The target is a DUF4176 domain-containing protein from Latilactobacillus fuchuensis, or possibly one domain of it. The binding site spans several strands, their neighboring loops and the edge of a helix, mixing hydrophobic and polar side chains. The binder is a nanobody with binding loops CDR1, CDR2 and CDR3, numbered sequentially rather than by an antibody scheme.

Target: MEQVAFLPLGSIIILRGTVKKLSIAQRGVQLPSEDDGAPRYFDYGAILYPEGLVEDQLVYFNHEQILKVIFEGYRDEDDALIVGELNRILKTLDEDGAPDPFASLREE

Starting nanobody: EVQLVESGGGLVQAGGSLRLSCVASGITFGLFKMAWYRQPPGNERDWVATIVGGSTSYADSVKGRFTVSRDNAKNTLYLQMNSLEPEDTATYYCWDYLSDIWGQGTLVTVSS

Structure prediction before any mutation:
């Protein structure tokens, strides 16, 4: 399983084929399918920079779609732990029959 | 490379309906904000409708008659046009906010 070099929250990037700057607001996102199909997974959810969140809608994309990193956000030990967990979860997404790949992040 | 292709235009009588489609190809990210514009013959391009997430907005001249929607699984934007009037005659264009790309347009002609 290939690991993702997740950028920190608050990183500012430009996507291939786009002209707008984005700021990373979420990492490891599953979106419901409109046709009752399998959920759609994205590495990132982002908001417009500098506009912010527009109509409660994020832009969703995967790491390989990033053309340029303009600013790398804040990293610390808490970020490193989350990145480790995100990559562990991604390994289970490739396994057939994985029922809830983000369950460990929601345990209380 | 993102490309937008409109279709569904044609000749229709006043009071009729048409459904326009805009298929986005080369999309490498989830859809965000898209809009319909129209250019009446000999006039400037006018905004018609916008969709962002689940939110829609419309120009006053088309409210209640036109509905914008999309199918994210098919990367397709729709414009349902009802109660068409001769003043709706125009080339209709699809636009994507993130790429700032326009389609080539589809012609709608509404006859009396």
């Amino acid at each position: 399983m290939e690991q993702v070099a997740f950028l920190p929250l608050g990183s500012i990037i430009i996507l291939r084929g786009t002209v707008k700057k984005l700021s990373i607001a979420q990492r490891g996102v599953q979106l419901p399918s409109e046709d009752d199909g399998a959920p759609r997974y994205f590495d990132y959810g982002a908001i417009l920079y500098p506009e912010g969140l527009v109509e409660d809608q994020l832009v969703y994309f995967n790491h390989e779609q990033i053309l340029k990193v303009i600013f790398e956000g804040y990293r610390d030990e808490d970020d490193a732990l989350i990145v480790g967990e995100l990559n562990r979860i991604l390994k289970t997404l490739d396994e057939d029959g994985a029922p809830d790949p983000f369950a460990s992040l929601r345990e209380e | 490379e993102v490309q937008l292709v409109e279709s569904g235009g044609g000749l229709v009588q006043a009071g009729g309906s048409l459904r326009l489609s805009c298929v986005a190809s080369g999309i490498t990210f989830g859809l965000f904000k898209m809009a319909w514009y129209r250019q009446p013959p000999g006039n400037e391009r006018d905004w018609v409708a916008t969709i962002v997430g689940g939110s829609t907005s419309y120009a006053d001249s088309v409210k209640g008659r036109f509905t914008v929607s999309r199918d994210n699984a098919k990367n397709t934007l729709y414009l349902q046009m009802n109660s068409l009037e001769p003043e709706d005659t125009a080339t209709y264009y699809c636009w994507d906010y993130l790429s700032d790309i326009w389609g080539q347009g589809t012609l709608v002609t509404v006859s009396s």

All structures and outcomes here are predictions from a model, not experimental results. Each step edits the template, the best design so far. Initially, the nanobody's CDR1 lies across target Leu15, Thr18, Val59 and Gln65, CDR2 meets target Glu55, and CDR3 rests against target Lys20.

Step 1. Under p.Leu98Ile, the predicted interface becomes weaker. In CDR3, Leu98 lies against target Thr18, Lys20 and Val59 and forms a main-chain hydrogen bond with target Val19. With isoleucine, the nanobody cannot be placed reliably. Both residues are hydrophobic, so branching closer to the backbone may spoil the fit.

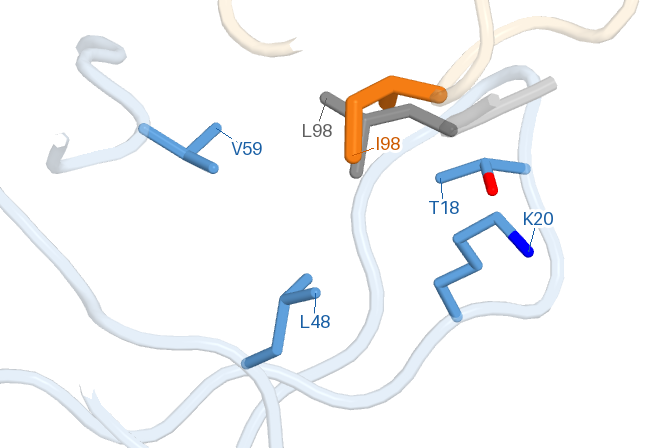
p.Leu98Ile near target Thr18, Lys20 and Val59, with the old side chain gray, the new one orange and target residues blue. These views use one predicted model apiece and draw its polar contacts as dashes; a bond that most other predictions lack is treated as absent in the text.

Step 2. With p.Val52Ala + p.Ser55Pro introduced, predicted affinity falls. Both CDR2 positions still touch target Glu55, but proline lacks the hydroxyl through which serine bonds to it. Binder Gly53 gains a backbone hydrogen bond to target Gln57, while binder Phe32 leaves target Val54. The effects of the two edits cannot be separated.

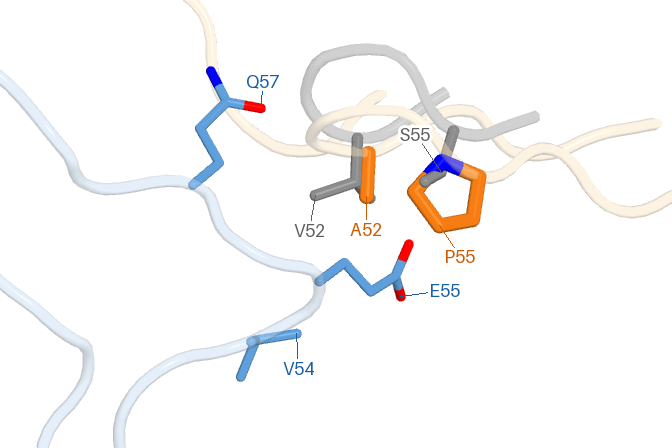
p.Val52Ala + p.Ser55Pro near target Val54, Glu55 and Gln57.

Step 3. Compared with the template, the binder carrying p.Phe29Tyr + p.Tyr97Phe shows a predicted gain in affinity. One ring acquires a hydroxyl and the other gives one up. Position 29 stays against target Leu15 and Thr18, position 97 stays against target Lys20 and Leu48, and binder Phe32 loses target Val54. These contacts do not explain the gain. Both edits enter the template.

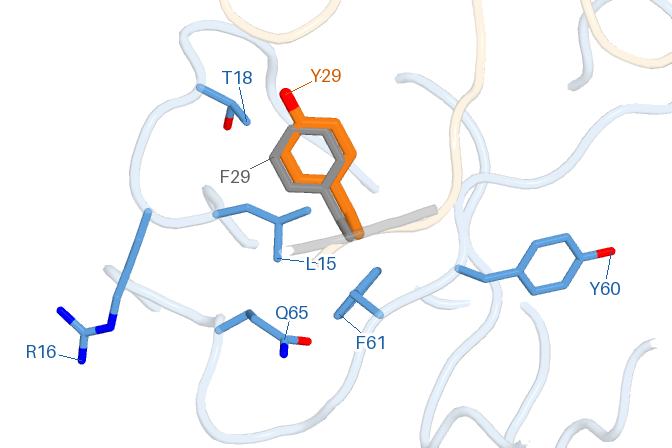
p.Phe29Tyr near target Leu15, Thr18 and Tyr60.

Step 4. Under p.Val52Arg, the modelled interface weakens. Arginine might seem a natural partner for target Glu55, but it leaves that residue for target Gln57 and forms no salt bridge. Binder Ser55 also loses its packing against Glu55, although binder Thr28 gains a hydrogen bond to target Gln65. The long, charged chain probably fits poorly here.

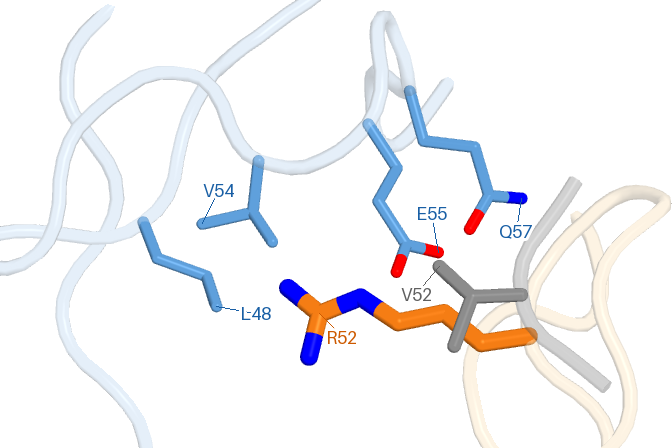
p.Val52Arg near target Glu55 and Gln57.

Step 5. With p.Phe32Leu + p.Gly54Ser, computed affinity drops. In CDR1, Phe32 covers target Leu48, Gln57 and Val59, whereas the smaller leucine misses Val59. Serine loses the glycine's faint contact with Gln57. Elsewhere, binder Tyr29 reaches Val59 and binder Thr28 slips off target Gln65. Poorer coverage of the hydrophobic patch may contribute.

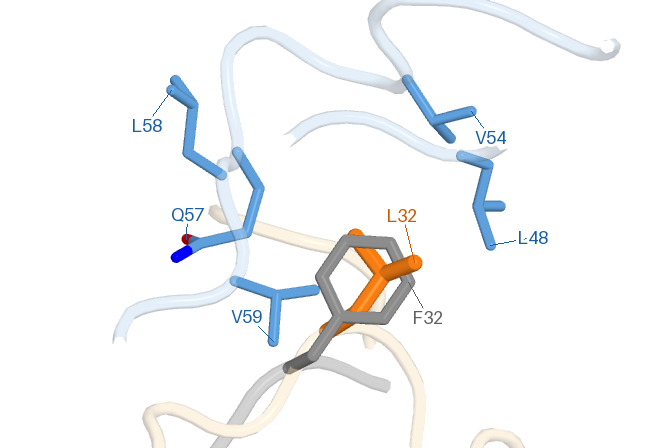
p.Phe32Leu near target Leu48, Gln57 and Val59.

Step 6. The binder carrying p.Gly53Asn + p.Leu98Ile shows a large predicted loss of affinity. Gly53 only grazes target Gln57 in the template, and the variant has no dependable binding geometry. Isoleucine alone was already unfavorable, and asparagine may add strain to the CDR2 turn.

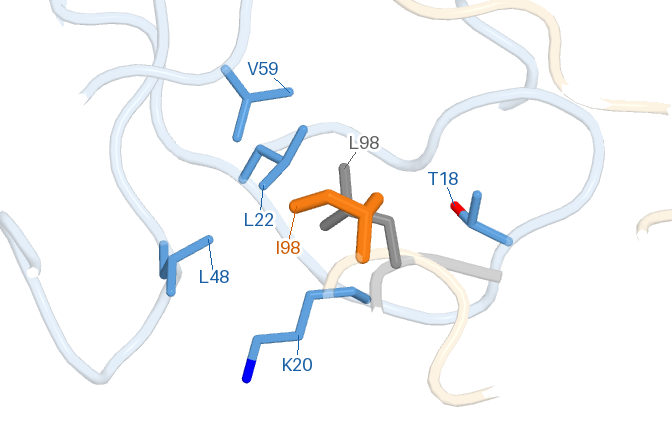
p.Leu98Ile near target Thr18, Lys20 and Val59.

Step 7. Under p.Ser55Asn, the predicted interface is neither stronger nor weaker. Serine touches and hydrogen bonds to target Glu55, while asparagine bonds to that residue's backbone. One polar contact apparently substitutes for another, and the template keeps serine.

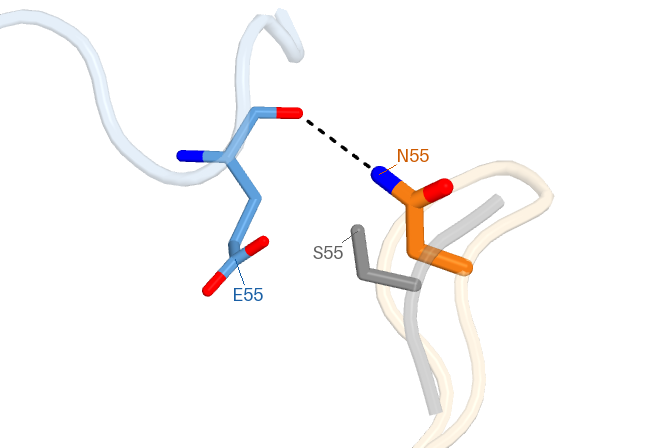
p.Ser55Asn beside target Glu55.

Step 8. With p.Leu31Phe + p.Ser55Thr introduced, predicted affinity holds steady. Leu31 has no consistent partner, and phenylalanine merely brushes target Gln57. Threonine gives up the hydrogen bond to target Glu55 and hardly reaches it, while binder Thr28 gains one to target Gln65. The serine's bond seems dispensable, or is compensated. Neither edit is kept.

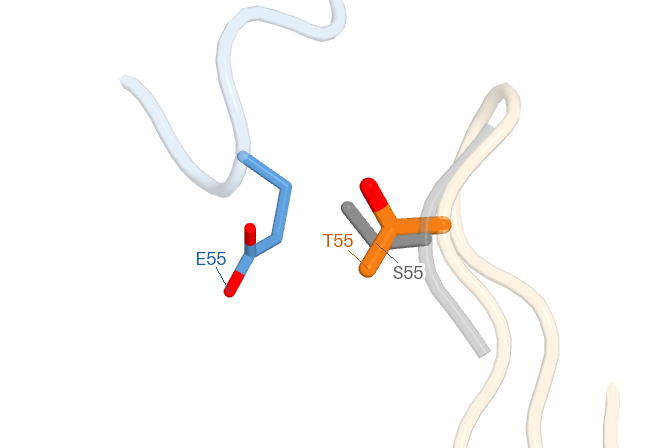
p.Ser55Thr beside target Glu55.

Step 9. Relative to the template, p.Tyr29His + p.Phe32Leu brings a large loss of computed affinity. Histidine retains target Leu15 and Thr18, but offers them a smaller, more polar ring. Leucine keeps target Gln57 and Val59 and this time misses Leu48, and binder Ser55 loosens from target Glu55. Reduced hydrophobic burial is a plausible cause.

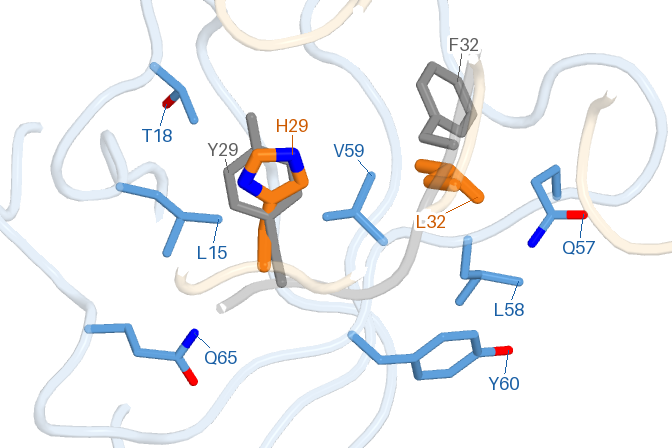
p.Tyr29His + p.Phe32Leu near target Leu15, Thr18, Gln57 and Val59.

Step 10. Under p.Val52Leu, the modelled interface is about as strong as before. Leucine preserves the contact with target Glu55 and extends to target Val54, while binder Thr28 gains a hydrogen bond to target Gln65. A somewhat larger aliphatic group appears to be tolerated without benefit, so valine stays.

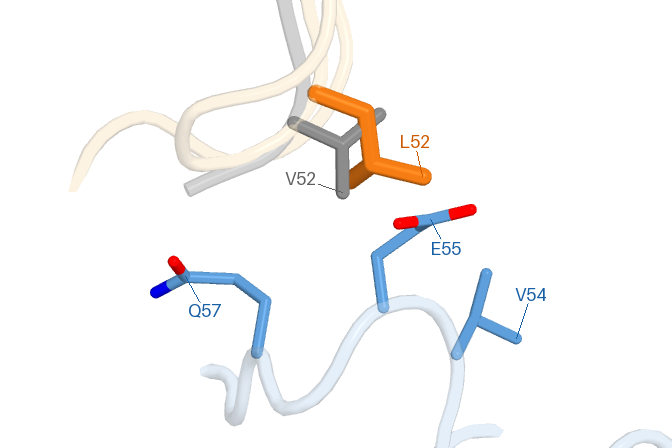
p.Val52Leu near target Val54 and Glu55.

Step 11. With p.Gly30Tyr + p.Leu98Gln, predicted affinity falls sharply. In the template, both positions make main-chain hydrogen bonds, Gly30 with target Tyr60 and Leu98 with target Val19. The variant yields no trustworthy complex. A bulky ring could crowd CDR1, and a polar amide could suit target Val59 poorly.

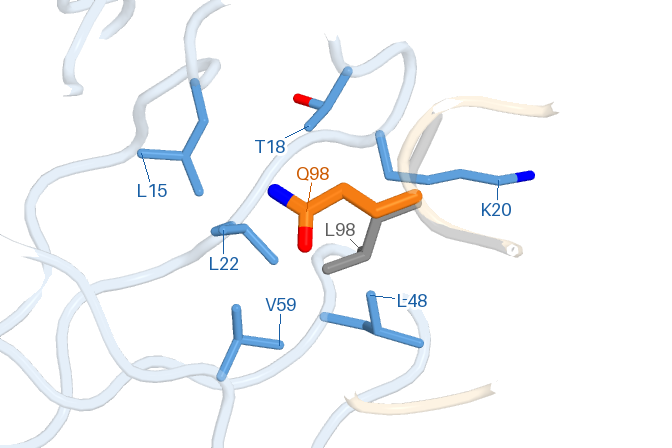
p.Leu98Gln, laid onto the earlier design's pose, near target Thr18, Lys20 and Val59.

Step 12. The binder carrying p.Thr28Tyr + p.Leu31Ile shows a gain in predicted affinity. CDR1 rearranges: Tyr28 leaves the threonine's partner, target Gln65, and covers target Thr18 and Val59. Binder Ile27 now touches target Arg16 and Gln65, bonding to the latter through its backbone. Binder Tyr29 releases target Leu15 and Thr18, and binder Gly30 loses its bond to target Tyr60. Ile31 only skims target Gln57. The new ring may drive the gain, but neither edit is tested alone. Both are carried forward.

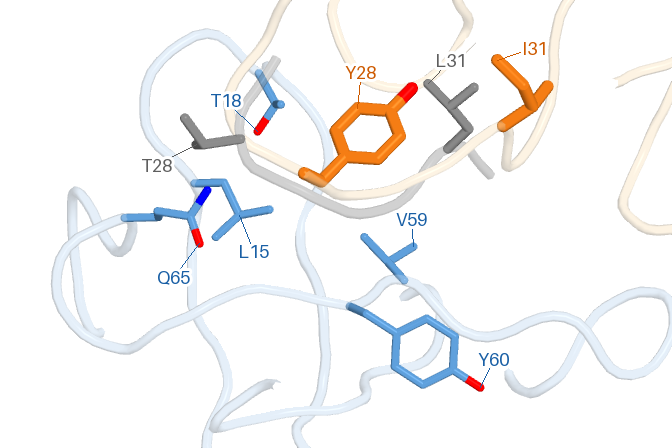
p.Thr28Tyr + p.Leu31Ile near target Thr18, Val59 and Gln65.

Step 13. Under p.Leu98Ala, the predicted interface becomes much weaker, and no reliable placement emerges. A methyl group presumably cannot fill the space leucine occupies among target Thr18, Lys20 and Val59. Together with the isoleucine result, this suggests that both size and shape matter.

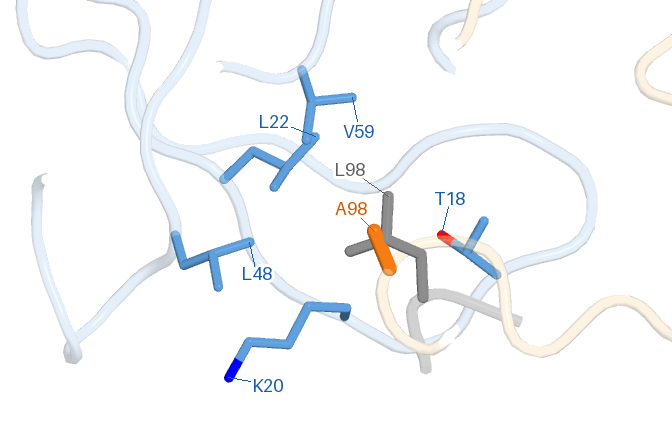
p.Leu98Ala near target Thr18, Lys20 and Val59.

Step 14. With p.Phe97Tyr introduced, computed affinity is essentially unchanged. Either ring lies against target Lys20 and Leu48, although framework Asn72 loses a backbone hydrogen bond to target Glu34. This reversal hints that Tyr29 supplied the gain in step 3, though the background has since changed. Phe97 remains.

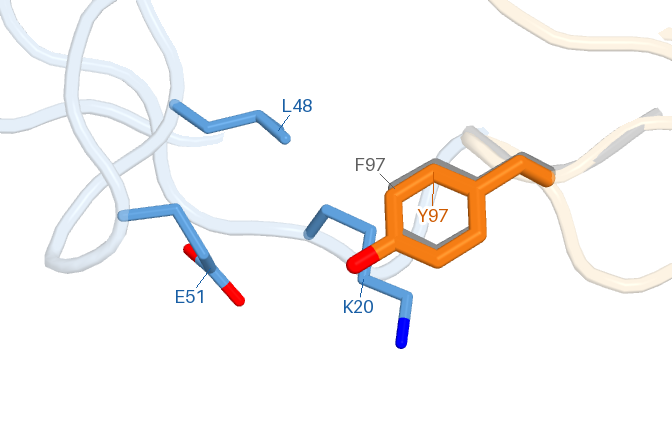
p.Phe97Tyr near target Lys20 and Leu48.

Step 15. Compared with the template, the binder carrying p.Gly30Pro gains predicted affinity. Glycine no longer has a stable partner, whereas proline settles against the aromatic target residues Phe42 and Tyr60. Binder Tyr28 now touches target Leu15 and Gln65 and hydrogen bonds to the backbone of target Arg16, as binder Ile27 withdraws from Arg16 and Gln65. Proline probably both adds packing and restrains the loop. It joins the template.

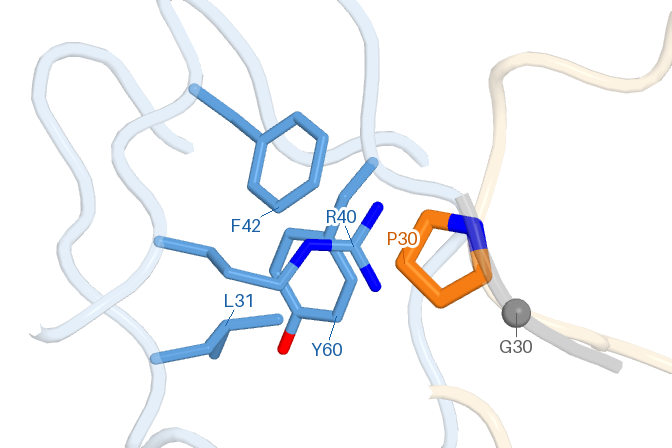
p.Gly30Pro near target Phe42 and Tyr60.

Step 16. Under p.Pro30Ile, the modelled interface becomes far weaker. Isoleucine still touches target Phe42 and Tyr60 and even restores the main-chain bond with Tyr60. However, binder Tyr28 loses target Leu15 and its bond to target Arg16. Proline's value therefore seems to lie in loop shape more than in hydrophobicity alone.

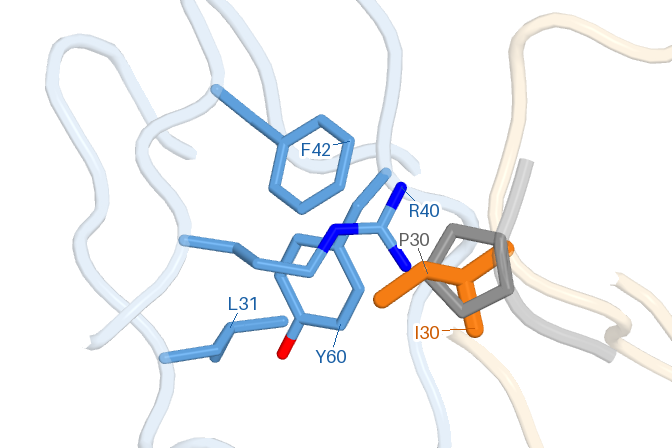
p.Pro30Ile near target Phe42 and Tyr60.

Step 17. With p.Phe32Leu + p.Ser55Arg, predicted affinity drops steeply. Locally, little looks amiss: leucine keeps target Leu48, Gln57 and Val59, arginine replaces serine's hydrogen bond to target Glu55 with a salt bridge, and binder Leu98 adds a main-chain bond with target Lys20. Yet binder Tyr28 loses its hold on target Leu15, Arg16 and Gln65, which may outweigh those additions.

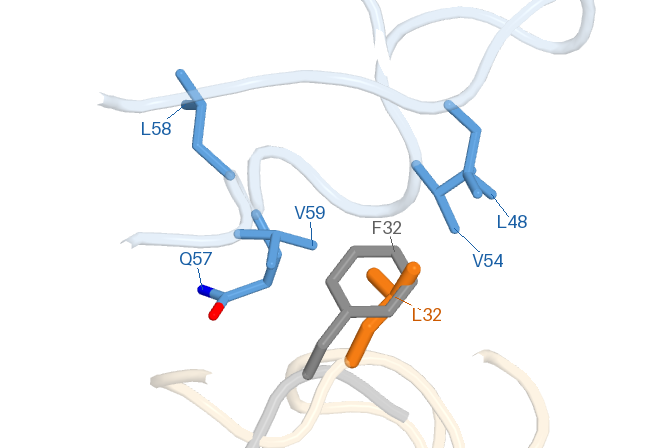
p.Phe32Leu near target Leu48, Gln57 and Val59.

Step 18. The binder carrying p.Tyr29His + p.Ser99Arg shows a loss of computed affinity. Tyr29 touches target Thr18 in the current template, whereas His29 makes a backbone hydrogen bond to target Gln65. Arg99 rests on Thr18, which serine only grazed. Binder Pro30 adds target Leu15 and Val59, and binder Val52 adds target Gln57, but Tyr28 again loses the same contacts, a possible reason for the decline.

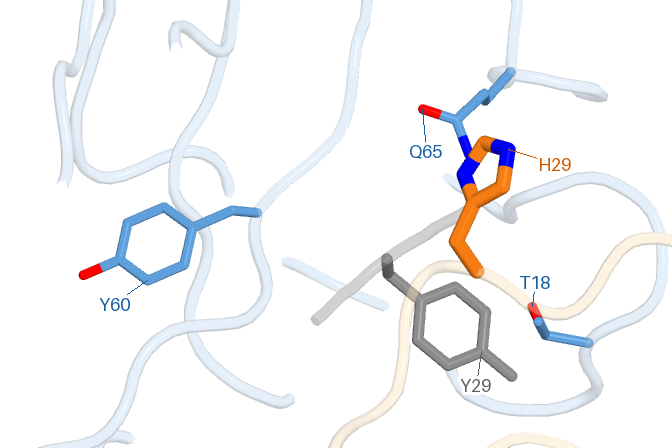
p.Tyr29His near target Thr18, Tyr60 and Gln65.

Step 19. Under p.Tyr28Leu + p.Val52Asn, the predicted interface weakens greatly. Leucine holds target Gln65 through packing and a backbone hydrogen bond, but lacks tyrosine's contacts with target Leu15 and Arg16. Asparagine scarcely reaches target Glu55, and binder Ser55 loosens from it too. Scattered gains, including binder Tyr29 on Leu15, apparently cannot compensate. Either edit may be responsible.

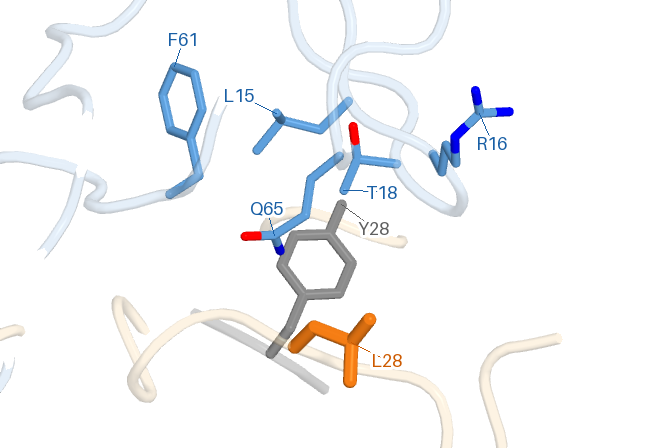
p.Tyr28Leu near target Leu15, Arg16 and Gln65.

The best design is the template from step 15, carrying p.Thr28Tyr + p.Phe29Tyr + p.Gly30Pro + p.Leu31Ile + p.Tyr97Phe. Its interface is modelled with confidence, and it is predicted to bind far better than the starting nanobody.

Final nanobody: EVQLVESGGGLVQAGGSLRLSCVASGIYYPIFKMAWYRQPPGNERDWVATIVGGSTSYADSVKGRFTVSRDNAKNTLYLQMNSLEPEDTATYYCWDFLSDIWGQGTLVTVSS

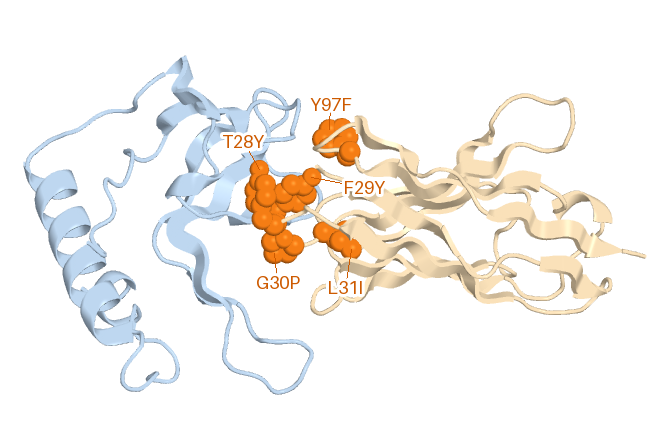
The final complex, with the target pale blue, the binder pale orange and side chains that differ from the start shown as orange spheres.

Against this target, the predictions favor an interface carried by CDR1 and CDR3. In CDR1, they favor tyrosine at 28, spanning target Leu15, Arg16 and Gln65, tyrosine at 29 beside target Thr18, and a rigid proline at 30 against target Phe42 and Tyr60. Phenylalanine at 32 covers target Leu48, Gln57 and Val59. In CDR3, position 97 accepts either phenylalanine or tyrosine, while 98 calls for leucine among target Thr18, Lys20 and Val59. CDR2 is more permissive around target Glu55, accepting valine or leucine at 52 and a small, neutral polar residue at 55.

The predictions argue against replacing Leu98 or Pro30 and against placing arginine at 52. Smaller side chains at 28, 29 and 32 also fare poorly, although they appear only in paired edits. An added salt bridge or hydrogen bond is not worth pursuing if it comes with Tyr28 pulling away from the target.